User: The target is the DUF4286 domain-containing protein from Psychroflexus.
Target sequence: MLIYNMTMNVDESIHLKWKQWLDESYIPSMLNTKKFSKALITQVMVNEEMGGITYSIQFTAPTESHLEAFQQVHKPKVESKFQQFKGKVVFFSSVLKVVSEH
Starting binder, an antibody Fv with VH and VL chains: VH: QVQLLESGGKLVKPGGSLRLSCAASGFTFSNYAMIWIRQAPGKGLEWISYISSDSDQIIYADSLMGRFTISRDNAKNSLYLQMNSLRTEDTAVYYCARFGSLDIPGGGFVYTIDHWGQGTLVTVSS VL: DIVMTQSPLSLPVTPGEPASISCRSSQSLVGRMGINYLEWYLQKPGQSPQLLIYLVSNRYSGVPDRFSGSGSGTDFTLKISRVEAEDAGVYYCMQSTELPETFGGGTKVEIK

The two are predicted to dock like this:
């Protein structure tokens, strides 16, 4: 079981517009790929020195094959929409392996 | 290999209309946003129009004043620019270009213009 | 729109010598987390533009390490450590902070 994590640092000036887009467009688009079983949206509690508001959006991929299919088939199209926030949002992705849950 | 090939540039009279095409190959065209950029003879580069991968976001330079229409046909791997009410200042080489995602160290990425076509010359002259 | 200003307009260079091109923006290109959104393109004679450097200092695939970029905020520099004949052409900076992307007026590098 893998997690595709998308970290976004969002400028305060567009936070409301970005959050609406996240909920109404990005999350549905990612889940509609059928490569993720759930999405967890968290806010990262950081020092104000960097500015903006940081979110971690974690998508659970049931298998490595699901994540590979997403990256090859769906990722470029879904993530092309990030262009609208250029300069106001910084994007980082990582792949995490679930080691254990207690 | 990414290839972009513009066509349709020719001599037209002021007030005329012209449609440019850009044929794409070597990548999954439907996954990429596209741009038209022009270069007047001996001048710099001027952004014209942008279209998202599924055409749900379209943006024009204000200088066009509604005379140009960008469109795409993803089934044909083709980008289009319909130009109406042409003026002598529209004389330029017209390039299609692709927005690509480039990874940077540390796991981040950016979008920028990563590939350009060869260009097609439009001449507007009486 | 963000205005991009390049200098010099023309830069004659002796082969093997260094070259330096300046680009200035009308407003800061700093985005979130300190990232500066500036690209450099080269248009060789008779060719379309090609990407050299993205986000100030990252060389595009296949770009020789004699090309380097630096700067922040509103002031940016492209340097060529030892100019070669194939480096001739017009160099453009472009801001990629917001749409529409806007280009500098160009710097023509000529080999003497």
């Amino acid at each position: 079981m893998l997690i595709y994590n998308m970290t976004m640092n969002v400028d305060e000036s567009i936070h409301l517009k970005w959050k609406q887009w996240l909920d109404e467009s990005y999350i549905p688009s990612m889940l509609n790929t059928k490569k993720f079983s759930k999405a967890l949206i968290t806010q990262v509690m950081v020092n104000e020195e960097m500015g903006g508001i940081t979110y971690s959006i974690q998508f659970t991929a049931p298998t490595e094959s699901h994540l590979e299919a997403f990256q090859q088939v769906h990722k470029p199209k879904v993530e092309s929409k990030f262009q609208q926030f250029k300069g106001k949002v910084v994007f980082f992705s990582s792949v995490l392996k679930v080691v254990s849950e207690h | 290999q990414v290839q972009l090939l513009e066509s349709g540039g020719k001599l037209v009279k002021p007030g005329g209309s012209l449609r440019l095409s850009c044929a794409a190959s070597g990548f999954t065209f439907s996954n990429y946003a596209m741009i038209w950029i022009r270069q007047a003879p001996g001048k710099g580069l001027e952004w014209i129009s942008y279209i998202s991968s599924d055409s749900d976001q379209i943006i024009y330079a204000d200088s066009l004043m509604g005379r140009f229409t960008i469109s795409r046909d993803n089934a044909k791997n083709s980008l289009y620019l319909q130009m109406n009410s042409l003026r002598t200042e529209d004389t330029a080489v017209y390039y299609c270009a692709r927005f690509g995602s480039l990874d940077i160290p540390g796991g981040g990425f950016v979008y920028t213009i990563d590939h350009w076509g060869q260009g097609t010359l439009v001449t507007v002259s009486s | 729109d963000i205005v991009m200003t390049q200098s010099p307009l023309s830069l004659p260079v002796t082969p093997g010598e260094p070259a330096s091109i300046s680009c200035r923006s009308s407003q800061s290109l700093v985005g979130r987390m300190g990232i500066n959104y500036l690209e450099w393109y080269l248009q060789k004679p008779g060719q379309s533009p090609q990407l050299l450097i993205y986000l100030v200092s990252n060389r595009y695939s296949g770009v020789p390490d004699r090309f380097s970029g630096s700067g922040s905020g509103t002031d940016f520099t492209l340097k060529i450590s030892r100019v070669e004949a194939e480096d001739a052409g017009v160099y453009y900076c472009m801001q990629s902070t917001e749409l529409p992307e806007t280009f500098g007026g160009g710097t023509k590098v000529e080999i003497k």

Expert: Every structure and every binding outcome discussed here is computed by a structure prediction model; no assay has measured any of it.

User: Step 1 combines three mutations: F99E and Y111L in CDR-H3 of VH, and R32Y in CDR-L1 of VL, counting residues straight along each chain. Is binding to the target preserved in this variant?

Expert: Preserved and greatly improved, by prediction, so all three mutations are carried into the current lead. VL R32 makes a salt bridge with target D11 and hydrogen bonds to N9 and to the backbone of M50 and G51. Y32 gives up the salt bridge but still bonds to N9, reaches the backbone of G51 and G52, and packs along N9, V10, D11, K88 and V90. In VH, Y111 bonds to the backbone of target E79 and S80; L111 loses that but packs on S80, F82 and Q83, and its own backbone still bonds to K86. VH F99 packs on target Q83, while E99 only grazes it. One plausible reason is that a neutral aromatic residue sits more easily than arginine beside target K88, but the three mutations came together and none can be credited alone.

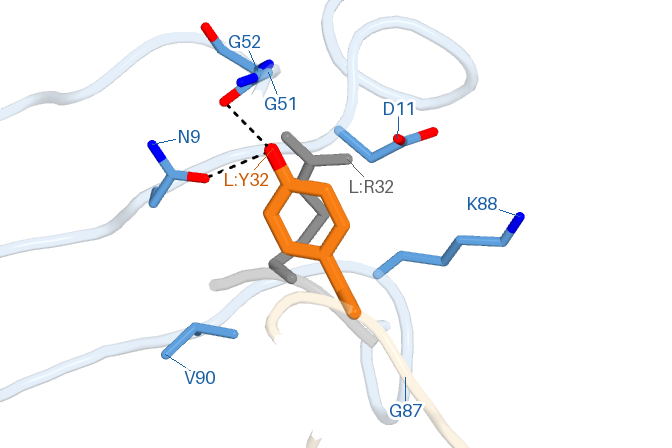
Close-up of VL R32Y, with the old side chain in gray, the new one in orange, and target residues N9, D11, G51, G52, G87, K88 and V90 in blue. Throughout, dashed lines are the polar contacts of just the one model drawn; some don't hold up in repeat predictions, and the text doesn't count them.

User: Step 2 adds S101E in CDR-H3 of VH and Y32R in CDR-L1 of VL to the current lead. Is this a favourable change for binding the target?

Expert: No, strongly unfavourable in the prediction, and the current lead stays as it was. Before the change, VH S101 hydrogen-bonds to target E79 and packs on it, while VL Y32 holds the N9, D11 and G51–G52 area. Afterwards the model cannot place the binder with confidence, so there are no new contacts to read. Glutamate at 101 would put a negative charge near the like-charged E79, which may contribute. The pair doesn't show how much of the loss belongs to the return of arginine at VL 32.

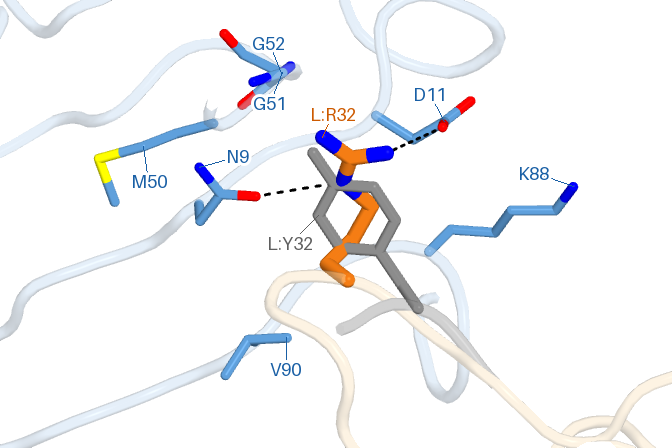
Close-up of VL Y32R, with target residues N9, D11, M50, G51, G52, K88 and V90.

User: Step 3 makes F109L and L111Y in CDR-H3 of VH, plus S96D in CDR-L3 of VL. Does that improve binding to the target?

Expert: No, it makes predicted binding much worse, and none of the three is kept. In the current lead, VH F109 packs on target E79, F82 and F91, and L111 lies on S80, F82 and Q83. VL S96 uses its backbone to hydrogen-bond to K86. The variant's placement is too uncertain to say what replaces these contacts. Leucine at 109 lacks the aromatic ring that phenylalanine sets against F82 and F91, a possible cause, but the trio leaves the blame undivided.

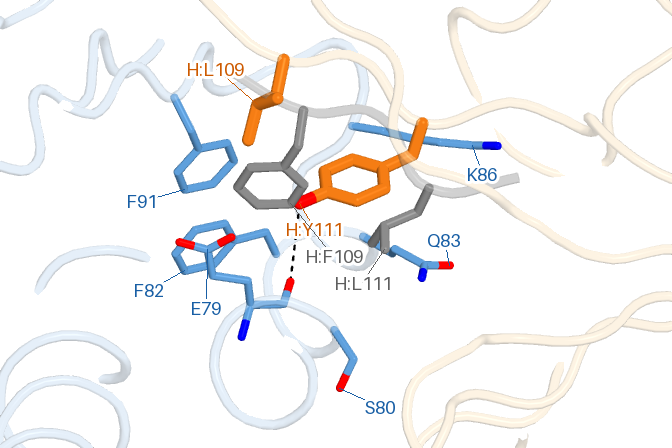
Close-up of VH F109L and L111Y, with target residues E79, S80, F82, Q83, K86 and F91.

User: Step 4 changes only VH, with F109P. What is the expected binding outcome?

Expert: Probably much diminished binding, so F109 remains in the current lead. As a single mutation, this one ties the predicted loss to position 109 itself. Phenylalanine packs there on target E79, F82 and F91; with proline, the model no longer settles on a trustworthy arrangement. The likely reason is the loss of a large aromatic side chain facing two target phenylalanines.

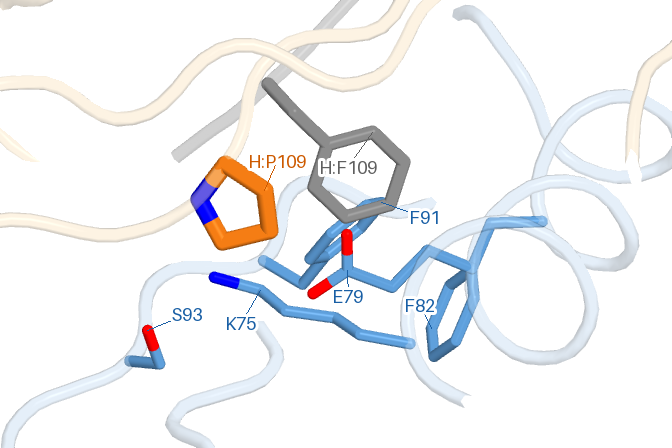
Close-up of VH F109P, with target residues K75, E79, F82, F91 and S93.

User: Step 5 turns to CDR-L3 of VL, with T97I alone. Say we engineer it into the binder: gain, loss, or no real change in binding?

Expert: No real change is predicted, and the mutation is not carried forward. T97 sits at the margin of the interface, just brushing target K86. I97 brushes K86 and G87, still without substantial packing. So slight a contact probably gives the larger, greasier side chain little to work with.

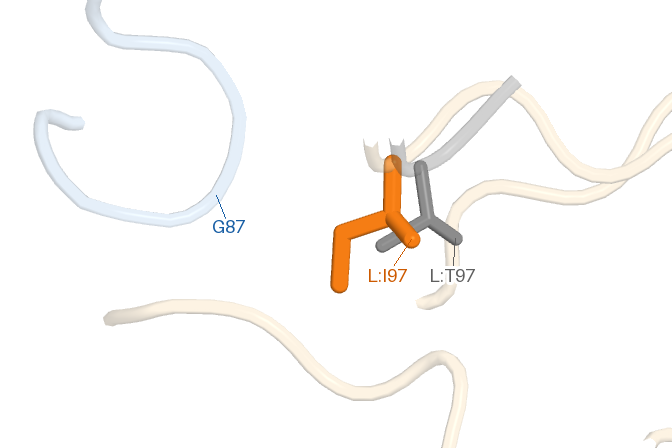
Close-up of VL T97I, with target residue G87.

User: Step 6 pairs M33G in CDR-L1 with T97L in CDR-L3, both in VL. Does this make the binder stickier to the target?

Expert: Yes, stickier by prediction, and both mutations join the current lead. M33 packs on target M50 and V90, whereas G33 has only a faint contact with V90. L97 lightly touches K86 and G87. Nearby, VL I35 loses its packing on V90 while Y32 gains packing on V89. The contacts don't explain the improvement, since more packing disappears than appears. Nor does the pair reveal which mutation helps, although Step 5 shows that a different greasy residue at 97 made no real difference.

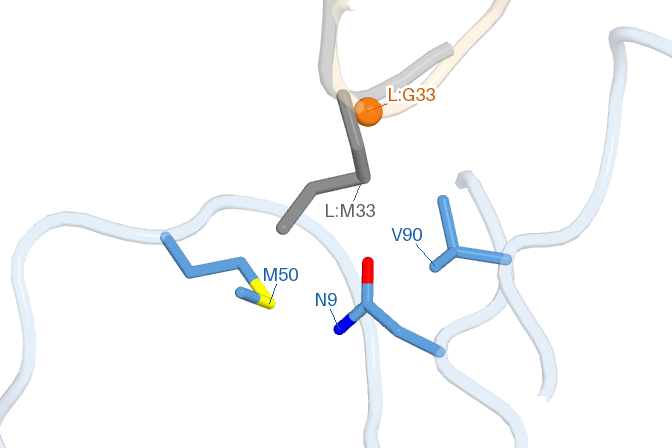
Close-up of VL M33G, with target residues N9, M50 and V90.

User: Step 7 combines S53E in CDR-H2 of VH with Y32E in CDR-L1 of VL. Is binding to the target preserved?

Expert: No, it's greatly reduced in the prediction, and the current lead is unchanged. The VH side looks better on paper: S53 merely skims target K77, S80 and K81, while E53 bonds to S80 and forms a salt bridge with K81. On the VL side, Y32 loses its hydrogen bonds to N9 and to the backbone of G51 and G52. E32 also brings a negative charge close to target D11. That repulsion and the lost bonds make E32 the likelier culprit, though the two mutations were not separated.

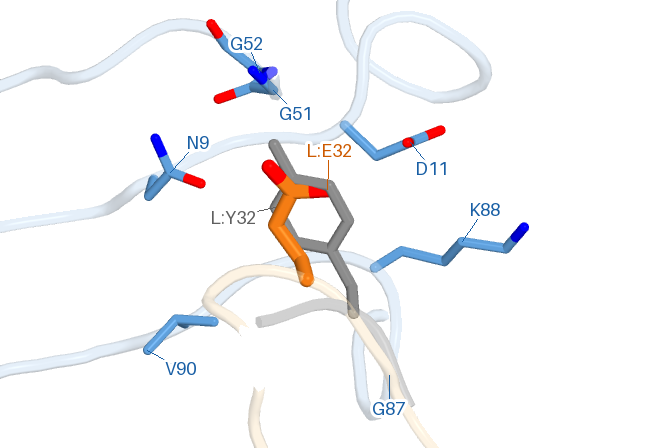
Close-up of VL Y32E, with target residues N9, D11, G51, G52, G87, K88 and V90.

User: Step 8 is a single mutation in CDR-H3 of VH, L111K. Is it a favourable change for binding the target?

Expert: No, it is predicted to be strongly unfavourable, and L111 stays. Leucine packs on target S80, F82 and Q83 while its backbone bonds to K86. With lysine there, the predicted complex becomes too unsure to interpret. A charged side chain is a poor substitute for a greasy one against F82, and K86 nearby is positive too, so both effects may count.

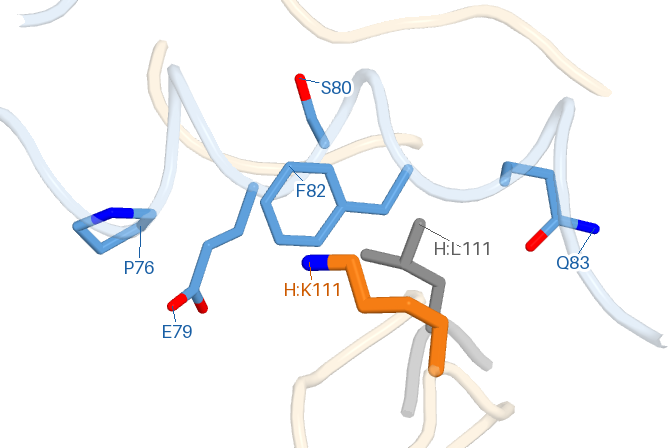
Close-up of VH L111K, with target residues P76, E79, S80, F82 and Q83.

User: Step 9 brings S53G in CDR-H2 and E99T in CDR-H3 of VH, with S96Q in CDR-L3 of VL. Does it improve binding to the target?

Expert: No, predicted binding is much worse, and all three are dropped. G53 loses the light touches S53 had on target K77, S80 and K81. T99 still grazes Q83 but no longer reaches K86. Q96 swaps the backbone hydrogen bond to K86 for one from its side chain, and packs on K86 as well. Around them, VL Y37 stops packing on K86 and VL L99 stops packing on Q83, while VH F109 gains contact with M6. Removing the negative charge of E99 from the neighbourhood of K86 may hurt, but the contacts don't single out a cause among the three.

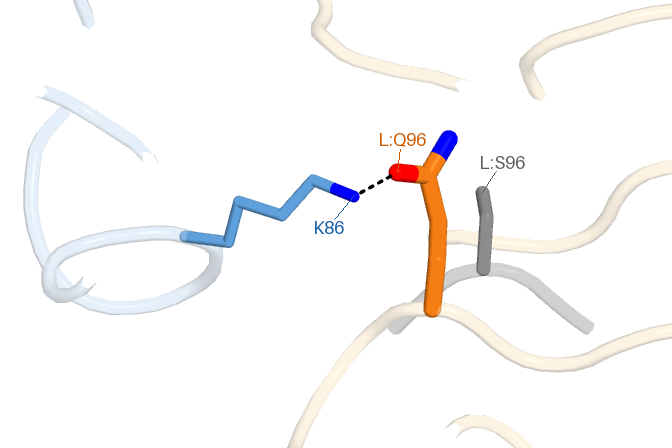
Close-up of VL S96Q, with target residue K86.

User: Step 10 stays in VH: N31D in CDR-H1, S53R in CDR-H2 and G107L in CDR-H3. What is the expected binding outcome?

Expert: Probably severely diminished binding, leaving the current lead in place. N31 hydrogen-bonds to the backbone of target V73 and packs on K77. G107 bonds through its backbone to S93. S53 lies near K77 and K81, so arginine would bring positive charge towards two lysines, a plausible source of trouble. The new arrangement is not predicted reliably enough to check this, and the loss can't be divided among the three.

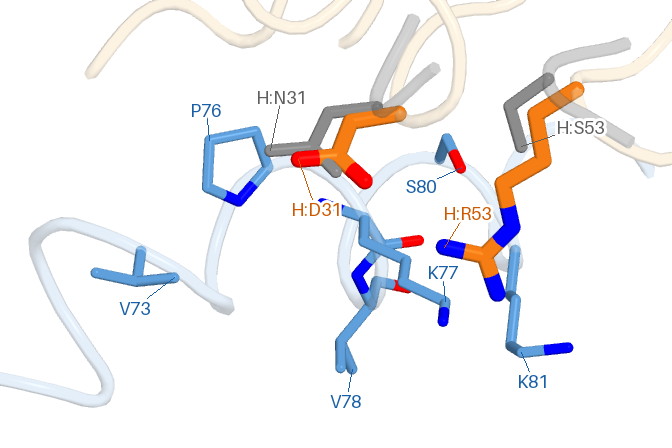
Close-up of VH N31D and S53R, with target residues V73, P76, K77, V78, S80 and K81.

User: Step 11 revisits CDR-L1 of VL with G33N alone. Gain, loss, or no real change in binding?

Expert: A loss, by prediction, so G33 is retained. Glycine hardly meets target V90, whereas N33 packs on it, yet the extra contact brings no benefit. Elsewhere, VH D56 loses its salt bridge with K81 and VL Y32 loses its packing on V89. A polar asparagine against the greasy V90 is probably a poor match.

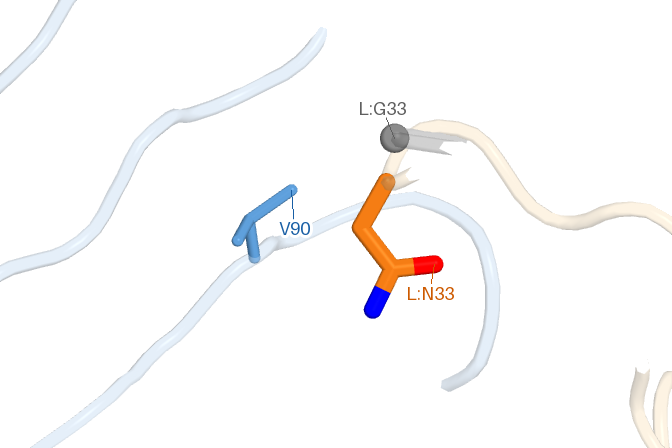
Close-up of VL G33N, with target residue V90.

User: Step 12 is G108S, a single mutation in CDR-H3 of VH. Does it make the binder stickier to the target?

Expert: Yes, stickier in the prediction, and S108 enters the current lead. G108 only skirts target F91 and F92. S108 packs on both, and its side chain hydrogen-bonds to the backbone of F91, which likely explains the gain. There are costs elsewhere: VH D56 loses its salt bridge with K81, VL Y32 loses its bonds to the backbone of G51 and G52, and VH D103 now lies near the like-charged E79. The overall prediction still favours serine.

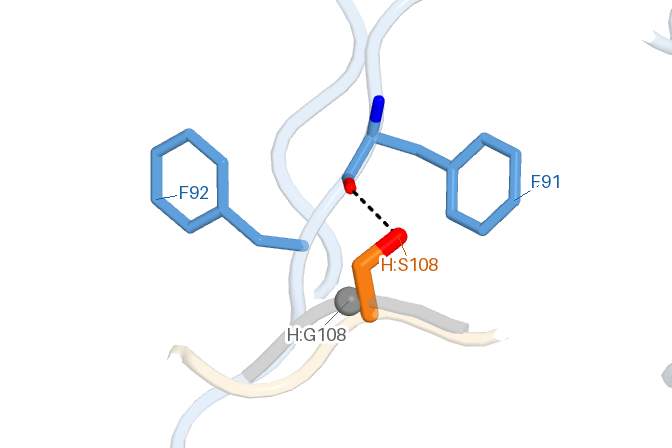
Close-up of VH G108S, with target residues F91 and F92.

User: Step 13 tests F109I in VH on that updated lead. Is binding to the target preserved?

Expert: No, it's reduced, according to the prediction, and F109 stays. I109 keeps the contacts with target E79, F82 and F91, and even adds M6 and a backbone-to-backbone bond with F91. However, S108 loses its hydrogen bond to the F91 backbone, and G107 loses one of its two backbone bonds to S93. Isoleucine is greasy but not aromatic, so the missing ring may matter more than the number of neighbours.

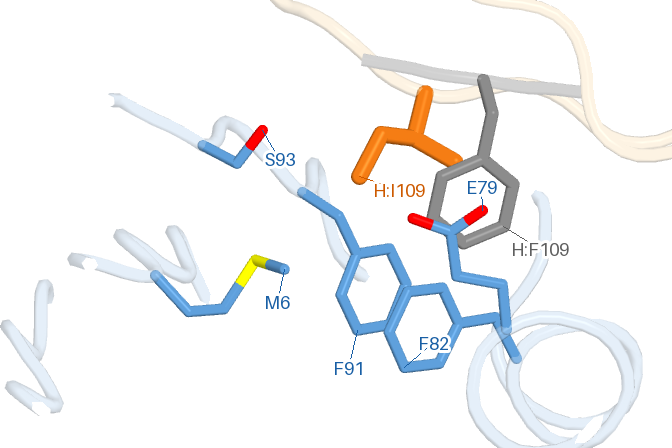
Close-up of VH F109I, with target residues M6, E79, F82, F91 and S93.

User: Step 14 is S108L in VH. Is it a favourable change for binding the target?

Expert: No, unfavourable by prediction, and S108 is kept. L108 still packs on target F92 but loses both the packing on F91 and the hydrogen bond to its backbone. VH S30 also loses its backbone bond to K77. Leucine has no polar group with which to replace serine's bond, the probable reason for the drop.

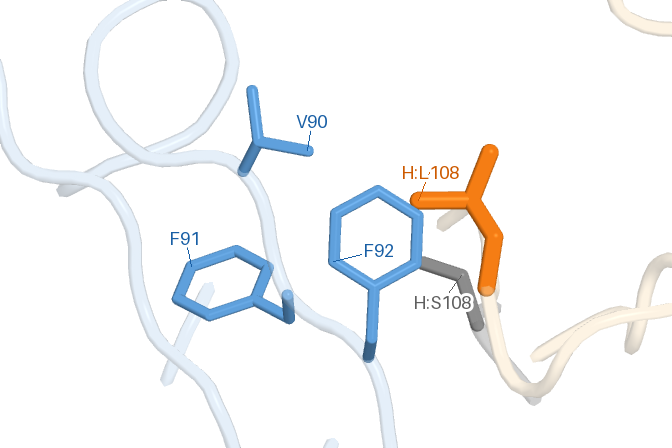
Close-up of VH S108L, with target residues V90, F91 and F92.

User: Step 15 changes three CDR-H3 residues in VH: S101Q, G107S and F109N. Does it improve binding to the target?

Expert: No, it makes predicted binding far worse, and the current lead stands. Q101 leaves target E79 and bonds instead to the backbone of P76. S107 loses the backbone bonds to S93 and just touches F92. N109 hydrogen-bonds to E79 but gives up the packing on F82 and F91. Replacing an aromatic residue with a small polar one beside those phenylalanines probably costs a good deal, though the shares of the other two mutations are unknown.

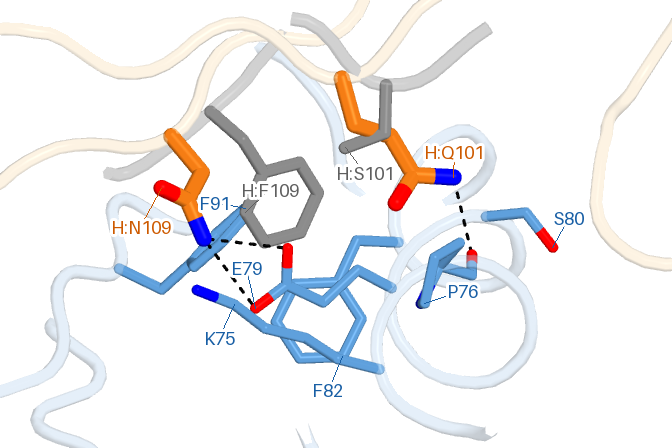
Close-up of VH S101Q and F109N, with target residues K75, P76, E79, S80, F82 and F91.

User: Step 16 is T112S, near the end of CDR-H3 in VH. What is the expected binding outcome?

Expert: Probably unchanged binding, and the mutation is not adopted. Neither T112 nor S112 has a lasting contact with the target. The two side chains are also both small and polar, so a neutral result is unsurprising.

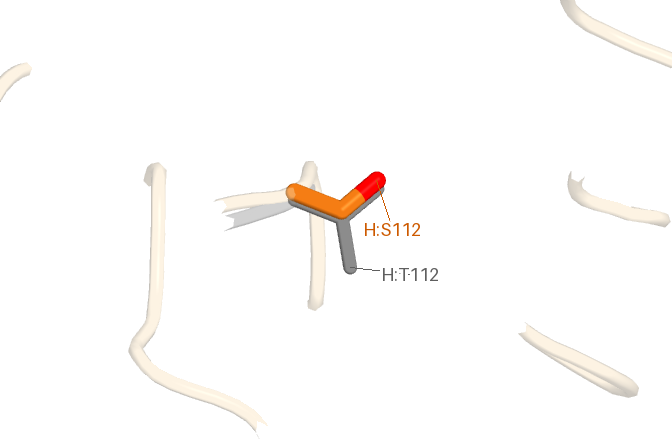
Close-up of VH T112S, with no target residue close enough to be drawn.

User: Step 17 joins S53N in CDR-H2 and S108P in CDR-H3, both in VH. Gain, loss, or no real change in binding?

Expert: A large loss is predicted, and neither mutation is kept. N53 gains a hydrogen bond to target K81. P108 packs on F92 but loses the packing on F91 and the bond to its backbone. Meanwhile G107 loses its backbone-to-backbone bond with S93, and VH D54 loses its salt bridge with K77. Proline's side chain cannot make serine's hydrogen bond, which may be part of the cause, but S53N is not ruled out.

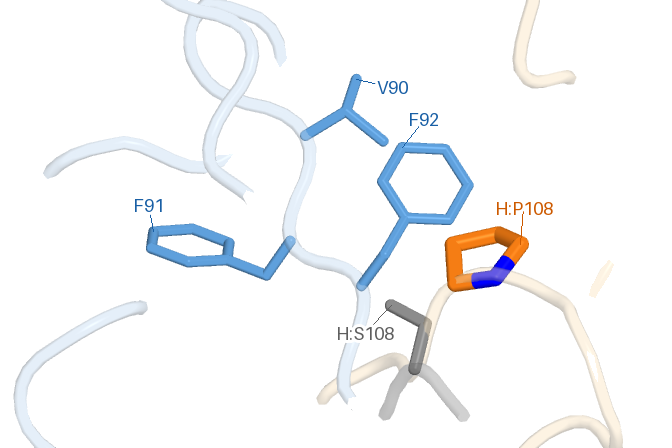
Close-up of VH S108P, with target residues V90, F91 and F92.

User: Which design is the best overall?

Expert: The lead from Step 12, carrying F99E, G108S and Y111L in VH and R32Y, M33G and T97L in VL. It is predicted to bind far better than the starting design, with a confidently modelled interface, though whether it really binds is unknown.
Best design: VH: QVQLLESGGKLVKPGGSLRLSCAASGFTFSNYAMIWIRQAPGKGLEWISYISSDSDQIIYADSLMGRFTISRDNAKNSLYLQMNSLRTEDTAVYYCAREGSLDIPGGSFVLTIDHWGQGTLVTVSS VL: DIVMTQSPLSLPVTPGEPASISCRSSQSLVGYGGINYLEWYLQKPGQSPQLLIYLVSNRYSGVPDRFSGSGSGTDFTLKISRVEAEDAGVYYCMQSLELPETFGGGTKVEIK

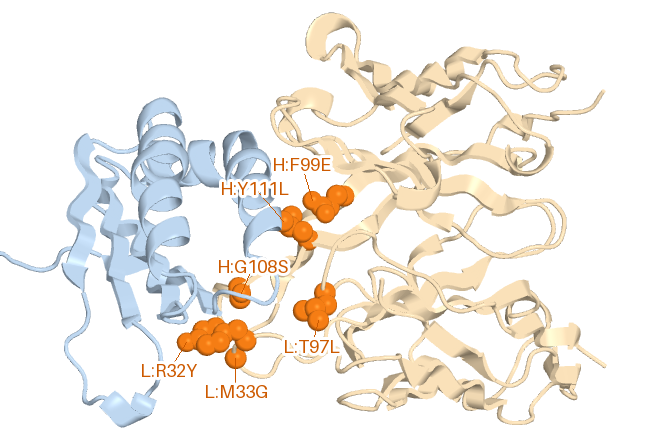
The whole final complex, with the target in pale blue, the binder in pale orange, and the side chains that differ from the start as orange spheres.

User: What, then, does this target want from a binder?

Expert: The predictions favor an aromatic residue at VH 109, against target F82 and F91. Proline and isoleucine each lose there on their own, and leucine and asparagine appear only in losing combinations. VH 111 favors a greasy leucine over S80, F82 and Q83; lysine fails alone, while the evidence against tyrosine is shared with other mutations. VH 108 wants a small side chain that can hydrogen-bond to the F91 backbone: serine beats both glycine and leucine.

In VL, position 32 seems to suit a neutral aromatic that can also hydrogen-bond, near N9, D11 and K88. Arginine and glutamate both do badly there, though always alongside another mutation. Glycine at VL 33 is favored over asparagine, while its advantage over methionine is tangled with T97L.

More tentatively, keep VH G107, whose backbone pairs with S93, and VH S101, which bonds to E79. Leave VH S53 alone too, since every change there came in a losing combination, even those that gained contacts with K81. VL 97 and VH 112 tolerate at least one conservative swap each. Above all, avoid placing charge against the greasy F82 patch or like charge beside D11, and don't judge a mutation by its count of new contacts.